# Replacing residues in a minibinder against a solute-binding protein

The target is the solute-binding protein family 3/N-terminal domain-containing protein from Pseudomonadota.

Target sequence: MKLSTIIALGFILASTAARAEDPPLKMGVEGAYPPFNAVDAAGKVEGFDVDIGEAICNRLNRTCEWVVVQWDGLIPALQAEKIDVLMSSMTITEERKQQVLFSKPYYFSYGMMIANKGSGLGFSSDGLKGHDVGVQAATTHEHWLRDKFGDAIKLHGYPSSDEMFLDFQNGRLDAVFAEAPAMVPWMEANGGVAAYEQIGPNITDAALGTEIGIAVRKDDTELAGDINAALDEIIADGTFKTAAKKYFSFELRPQ

Starting binder: SKVEKMLKVYAENAPRMTARQKQVMDNPVAAAEERGYDEDNMIVKYALRQMRLFLMKNMGVKFDD

Predicted complex (target, then binder):
Amino acid sequence: MKLSTIIALGFILASTAARAEDPPLKMGVEGAYPPFNAVDAAGKVEGFDVDIGEAICNRLNRTCEWVVVQWDGLIPALQAEKIDVLMSSMTITEERKQQVLFSKPYYFSYGMMIANKGSGLGFSSDGLKGHDVGVQAATTHEHWLRDKFGDAIKLHGYPSSDEMFLDFQNGRLDAVFAEAPAMVPWMEANGGVAAYEQIGPNITDAALGTEIGIAVRKDDTELAGDINAALDEIIADGTFKTAAKKYFSFELRPQ
Amino acid sequence: SKVEKMLKVYAENAPRMTARQKQVMDNPVAAAEERGYDEDNMIVKYALRQMRLFLMKNMGVKFDD
């Protein structure tokens, strides 16, 4: 009886120590939107969204567990509790606010269309008429192009920006439309302004949206508050700026 | 190294590329070369990723990871 009690106490102490930690935060990410988020050849997630997400988890004293989810599955996965945090460069919109609770914006963006240099394309229904234009499906960019140009263009929706850019390189698309912070690094890796040119202006229309946020479930107000506090800290202490300098030659948060 | 592996696979498949395919692939190679093939540089990583996707999709290359 006495010897058995000592052994039992030893196992109990080890068990209680192991259970004192908070569970990991399940961080949902597309993994196909470099340099914000990508899955490398070894299956590891990486990018700016991952670095900021890890900094947030650290401030919350939580481990990040990254869950790769196809873009159009991210909000459903959040609502089904398959992920706790949607950390995947999602534009804040009024429609999405009906489904999820957003953090403060962690970066700002605008829409950008590019084509091959010397294409002669113009940013109008007439200037794009009959041309093949690529976009990621289920994005504000897809909706914006459809509303702006309608049947004037041959609009191609892709599951990811990776697939869109591959078809653009292969000559299957005459132009592509995406967030400038993703477009500029892609151009730098693929020939820059010697190969490509911007068509039309920077697009900051309200219908497209310019604010990028982190999403949680609508009833998860404590987690949203904790994320906002962590964002304030990492912006104020330079952690955000240090992370951004790894990926961008320009400011994600203009003053 | 990841760069050496990628350049070898590119060289093995270049003879069966069209002139346009080769021109398209030369751009990420040049971007990586300009940065000393530094595998920690974000543009080099992105360039290698583009080459991998192109070789898989358009050349049928399978990578052992």

Every structure here, like every gain, loss or tie, is computed rather than measured.

## Round 1: Arg20→Ser

Arg20, on the binder's second helix, hydrogen-bonds to the backbone of target Gln169. What happens when a short serine takes its place?

Predicted binding is about the same, and the starting design remains the running best. Ser20 makes no lasting contact with the target, which suggests that the hydrogen bond contributes little.

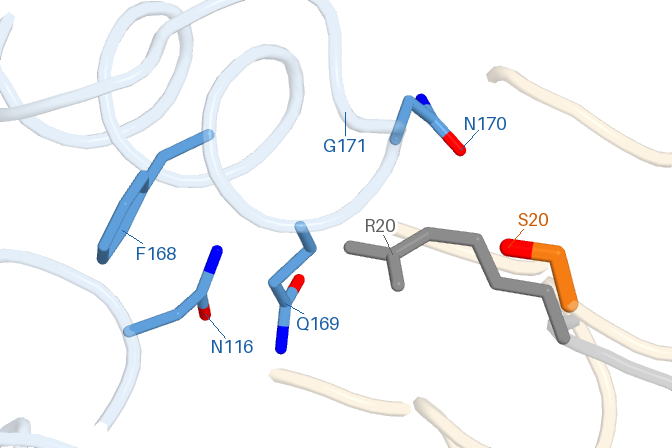
Arg20→Ser, with the old side chain in gray, the new one in orange, and target residues including Gln169 in blue. These views use one predicted model apiece and draw its polar contacts as dashes; the description keeps to bonds found in a majority of the models.

## Round 2: Leu53→Ile

On the binder's third helix, Leu53 rests against target Asp162. How does its isomer, isoleucine, fare?

Computed binding goes down, so leucine stays. Ile53 still touches Asp162, and the contacts do not explain the loss. Branching next to the backbone may suit this helix less well.

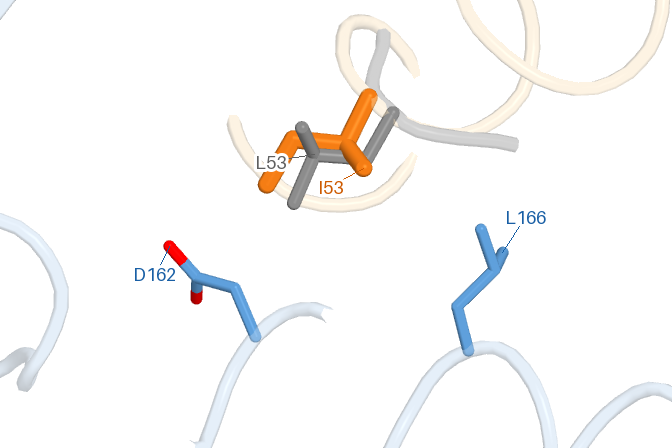
Leu53→Ile, with target Asp162 and Leu166.

## Round 3: Arg49→Pro

Binder Arg49, also on the third helix, lies against target Pro34 and Ala38 and forms a salt bridge with target Asp162. What does proline do here?

Predicted binding is far weaker, and the replacement is dropped. The variant cannot be placed reliably on the target. Proline removes the charge and tends to break helices, and either effect could be responsible.

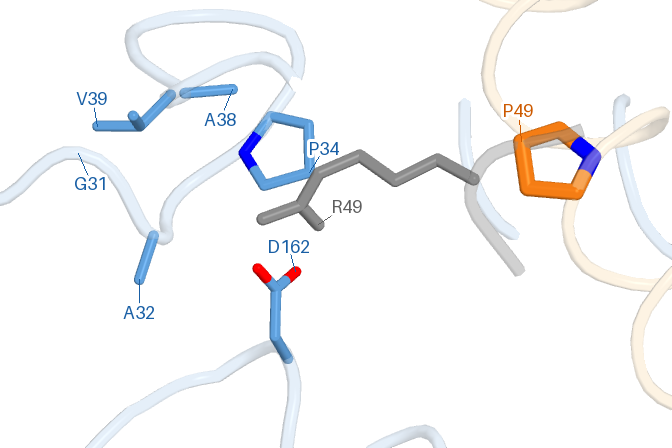
Arg49→Pro, with target Pro34, Ala38 and Asp162.

## Round 4: Ala31→Leu

Ala31, on the binder's second helix, meets target Ala189. What follows from a larger hydrophobic side chain, leucine?

The replacement is computed to be highly unfavorable, and alanine stays. No dependable arrangement of the complex emerges, so there are no contacts to read. Perhaps a space that fits a methyl group cannot hold leucine.

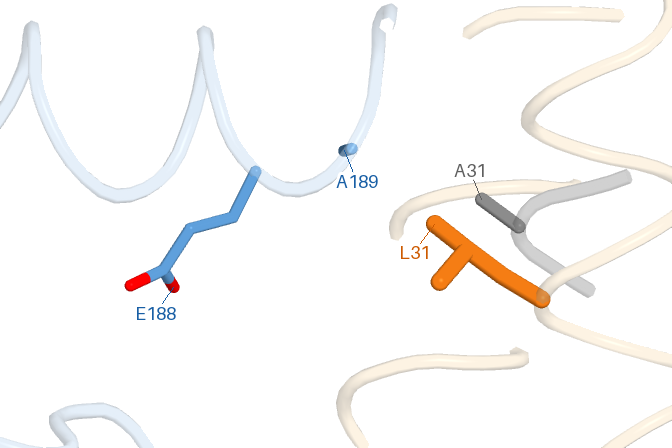
Ala31→Leu, with target Glu188 and Ala189.

## Round 5: Arg49→Ser

Serine has the backbone NH that proline lacks. How does it perform in place of binder Arg49, which touches target Pro34, Ala38 and Asp162?

Computed binding goes down sharply, and arginine is retained. Again the binder finds no convincing position. Helix breaking now looks insufficient as an explanation: arginine's reach or charge probably matters.

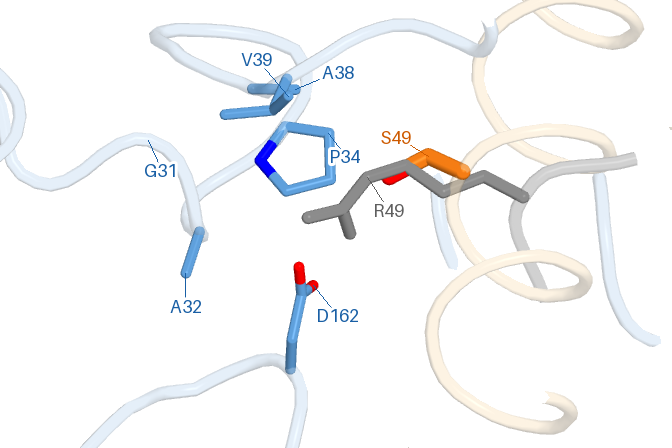
Arg49→Ser, with target Pro34, Ala38 and Asp162.

## Round 6: Arg49→His

And histidine, with its nitrogen-bearing ring, where binder Arg49 meets target Pro34 and Ala38 and pairs with Asp162?

This is a much poorer predicted binder, and it is set aside. Its placement on the target is uncertain. Histidine is shorter than arginine and mostly uncharged at neutral pH, so it probably cannot reproduce the salt bridge.

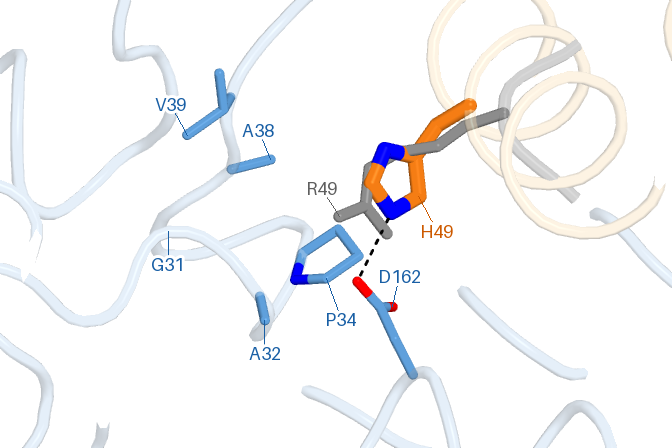
Arg49→His, with target Pro34, Ala38 and Asp162.

## Round 7: Tyr46→Ile

Tyr46, on the binder's third helix, nestles among target Pro34, Pro185, Trp186 and Ala189. How does this nonpolar patch receive isoleucine?

Predicted binding is much weaker, so tyrosine stays. The modelled complex is too uncertain to supply new contacts. A broad aromatic ring plausibly spans the prolines and tryptophan in a way that a compact, branched side chain cannot.

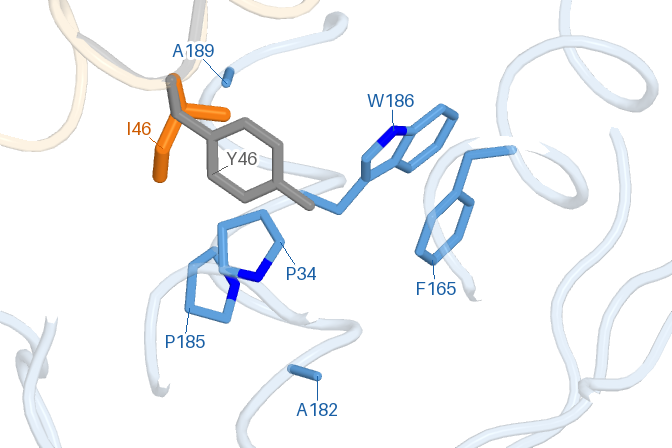
Tyr46→Ile, laid onto the earlier design's pose, with target Pro34, Pro185, Trp186 and Ala189.

## Round 8: Gln50→Thr

One turn along, binder Gln50 hydrogen-bonds to target Gln169. What comes of threonine, also polar but shorter?

Computed binding goes up, and this variant becomes the running best. Thr50 only grazes target Gln169 and Asn190, so its contacts offer no clear explanation. A smaller side chain may let the helix settle more comfortably.

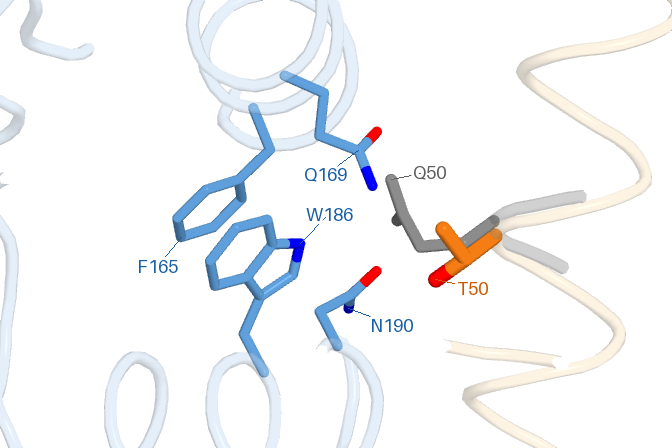
Gln50→Thr, with target Gln169, Trp186 and Asn190.

## Round 9: Ala31→Asp

Binder Ala31 offers target Ala189 just a methyl group. What if it becomes a charged aspartate?

The replacement is computed to be unfavorable and is not kept. Asp31 still touches Ala189 and hydrogen-bonds to the target backbone at Asn190 and Gly191, while binder Arg20 gains a bond to the backbone of target Phe168. The cost of crowding or partly burying a charge may outweigh these additions.

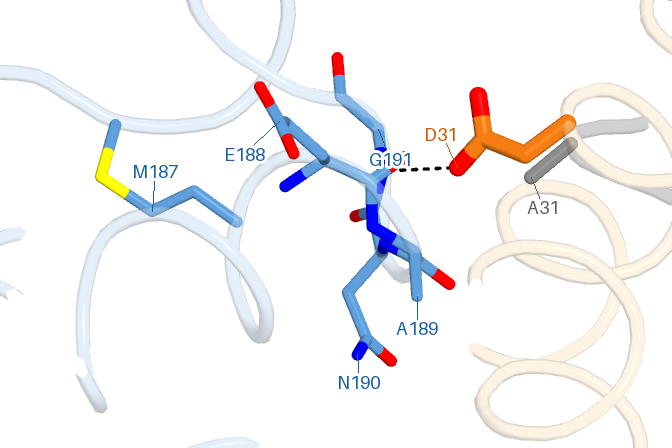
Ala31→Asp, with target Ala189, Asn190 and Gly191.

## Round 10: Lys57→Phe

Lys57, on the binder's third helix, leans on target Leu166. Does that leucine prefer a phenylalanine neighbor?

Computed binding is essentially unchanged, and lysine stays. Phe57 touches the same leucine, suggesting that lysine's hydrocarbon stem already serves about as well as a ring.

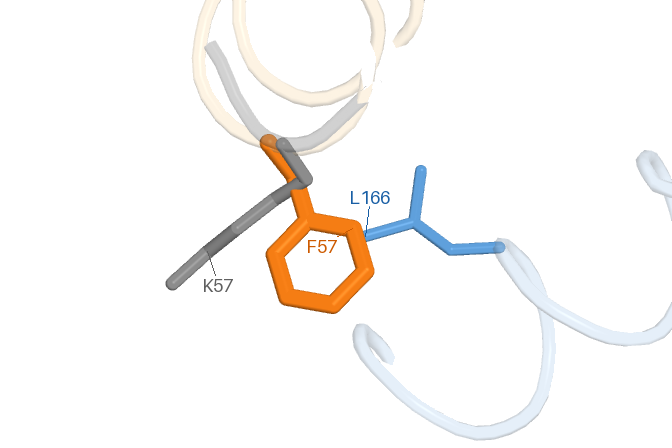
Lys57→Phe, with target Leu166.

## Round 11: Met42→Tyr

Met42, early in the binder's third helix, contacts target Tyr247. What does a tyrosine bring to this spot?

Predicted binding is far stronger, and Tyr42 joins Thr50 in the running best. It keeps the Tyr247 contact and also reaches target Pro35. Elsewhere, binder Ile43 now meets target Pro185, and binder Thr50 settles against target Asn190. Aromatic rings pair well with prolines and other aromatics, so bridging Pro35 and Tyr247 probably seats the helix more firmly.

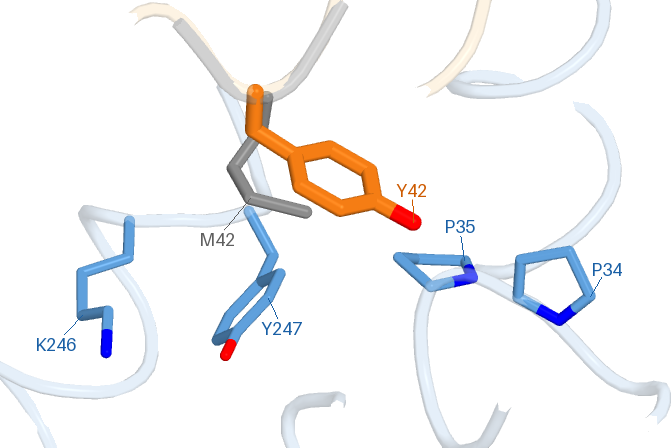
Met42→Tyr, with target Pro35 and Tyr247.

## Round 12: Ala47→Thr

Ala47, on the binder's third helix, only brushes target Ala189. Does the added bulk of threonine matter?

Predicted binding holds about level, and the running best is unchanged. Thr47 makes fuller contact with Ala189, but binder Thr50 loses its packing against target Asn190. The two effects may cancel.

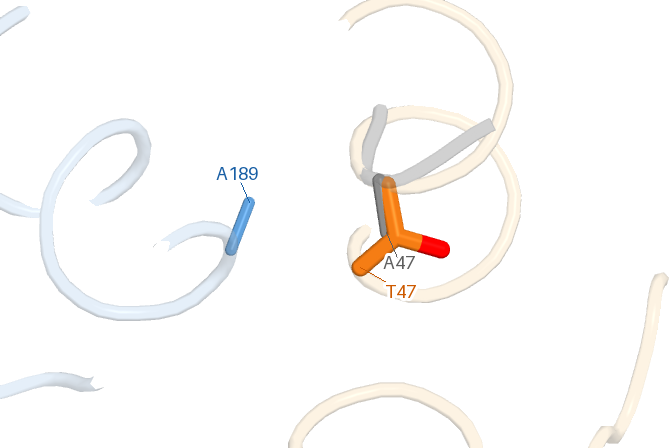
Ala47→Thr, with target Ala189.

## Round 13: Thr50→Met

Binder Thr50 sits against target Asn190 in the running best. How does a long, nonpolar methionine compare?

The variant is a poorer predicted binder, so threonine remains. Met50 contacts target Trp186 instead, and binder Arg49 gains a hydrogen bond to the backbone of target Val39. With both glutamine and methionine trailing threonine, this position seems to prefer a short side chain.

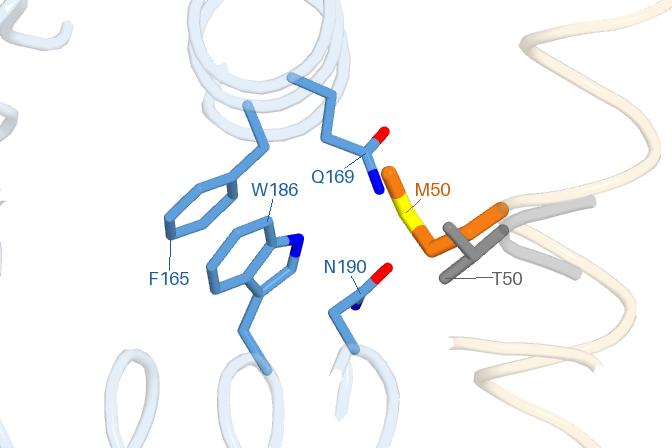
Thr50→Met, with target Trp186 and Asn190.

## Round 14: Arg49→Tyr

Binder Arg49 combines contact with target Pro34 and Ala38 with a salt bridge to target Asp162. What about tyrosine, which is large and can donate a hydrogen bond?

Computed binding goes down steeply, and arginine keeps its place. Tyr49 touches the same target residues and hydrogen-bonds to Asp162. Binder Leu53 gains contact with target Leu166, while binder Ile43 loses target Pro185. Since the local packing survives, the missing positive charge is the likeliest cause, consistent with proline, serine and histidine.

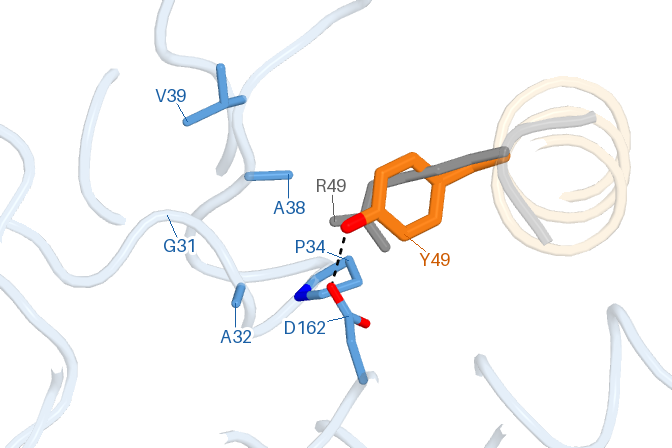
Arg49→Tyr, with target Pro34, Ala38 and Asp162.

## Round 15: Asn58→Tyr

Late in the binder's third helix, Asn58 hydrogen-bonds to target Asn170. What happens with tyrosine here?

The replacement is computed to be favorable and enters the running best. Tyr58 lies against target Leu166 and Asn170, and hydrogen-bonds to the target backbone at Leu166 and Asp167 and to the Asp167 side chain. Binder Arg20 and Gln21 gain hydrogen bonds to target Asn116 and Asn170, respectively, and binder Leu53 reaches Leu166. A ring tipped with a hydroxyl appears to suit this partly nonpolar, partly polar surface.

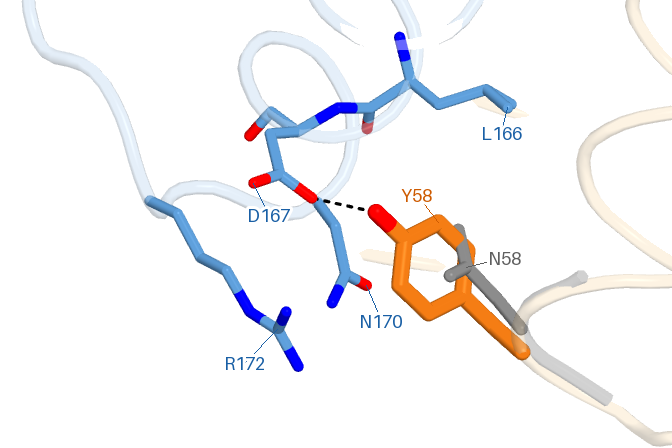
Asn58→Tyr, with target Leu166, Asp167 and Asn170.

## Round 16: Met25→Phe

Met25, on the binder's second helix, makes only glancing contact with target Gln169. What does the ring of phenylalanine change?

Predicted binding is weaker, and methionine stays. Phe25 finds no consistent partner on the target. Binder Arg20 loses its hydrogen bond to target Asn116, and binder Tyr58 loses its bond to the backbone of target Asp167. The ring may shift the helices without adding anything to the interface.

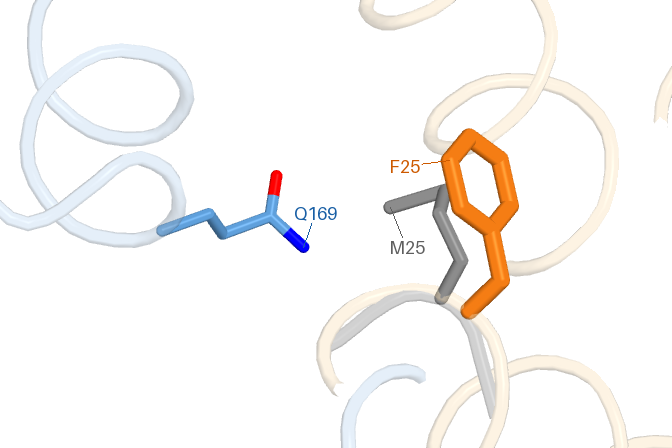
Met25→Phe, with target Gln169.

## The final design: Met42→Tyr, Gln50→Thr and Asn58→Tyr

The overall best design carries these three replacements. It is a far better predicted binder than the start, and its interface is modelled with confidence.

Final binder: SKVEKMLKVYAENAPRMTARQKQVMDNPVAAAEERGYDEDNYIVKYALRTMRLFLMKYMGVKFDD

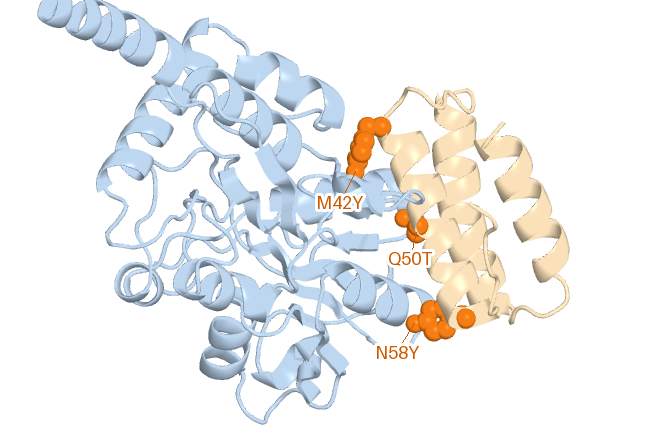
The whole final complex, with the target in pale blue, the binder in pale orange, and side chains that differ from the start as orange spheres.

## What does this target want from a binder?

The predictions favor an interface carried mainly by the binder's third helix, with tyrosine at three positions: 42 against target Pro35 and Tyr247, 46 among target Pro34, Pro185 and Trp186, and 58 beside target Leu166, Asp167 and Asn170. They strongly favor arginine at binder position 49, paired with target Asp162, over every alternative tried.

They also favor small side chains facing target Ala189 and Asn190, namely alanine at binder position 31 and threonine at 50. Binder positions 20, 47 and 57 each tolerate the one replacement tried, though on earlier designs. In the final model, binder Lys57 forms salt bridges with target Glu163 and Asp167, so its tolerance may not carry over.

On the binder, the predictions argue against removing the charge at 49, trading the ring at 46 or the leucine at 53 for isoleucine, enlarging 31 or 50, and putting phenylalanine at 25. Extra hydrogen bonds alone do not ensure stronger predicted binding: the side chain's size and charge also appear to need to fit the site.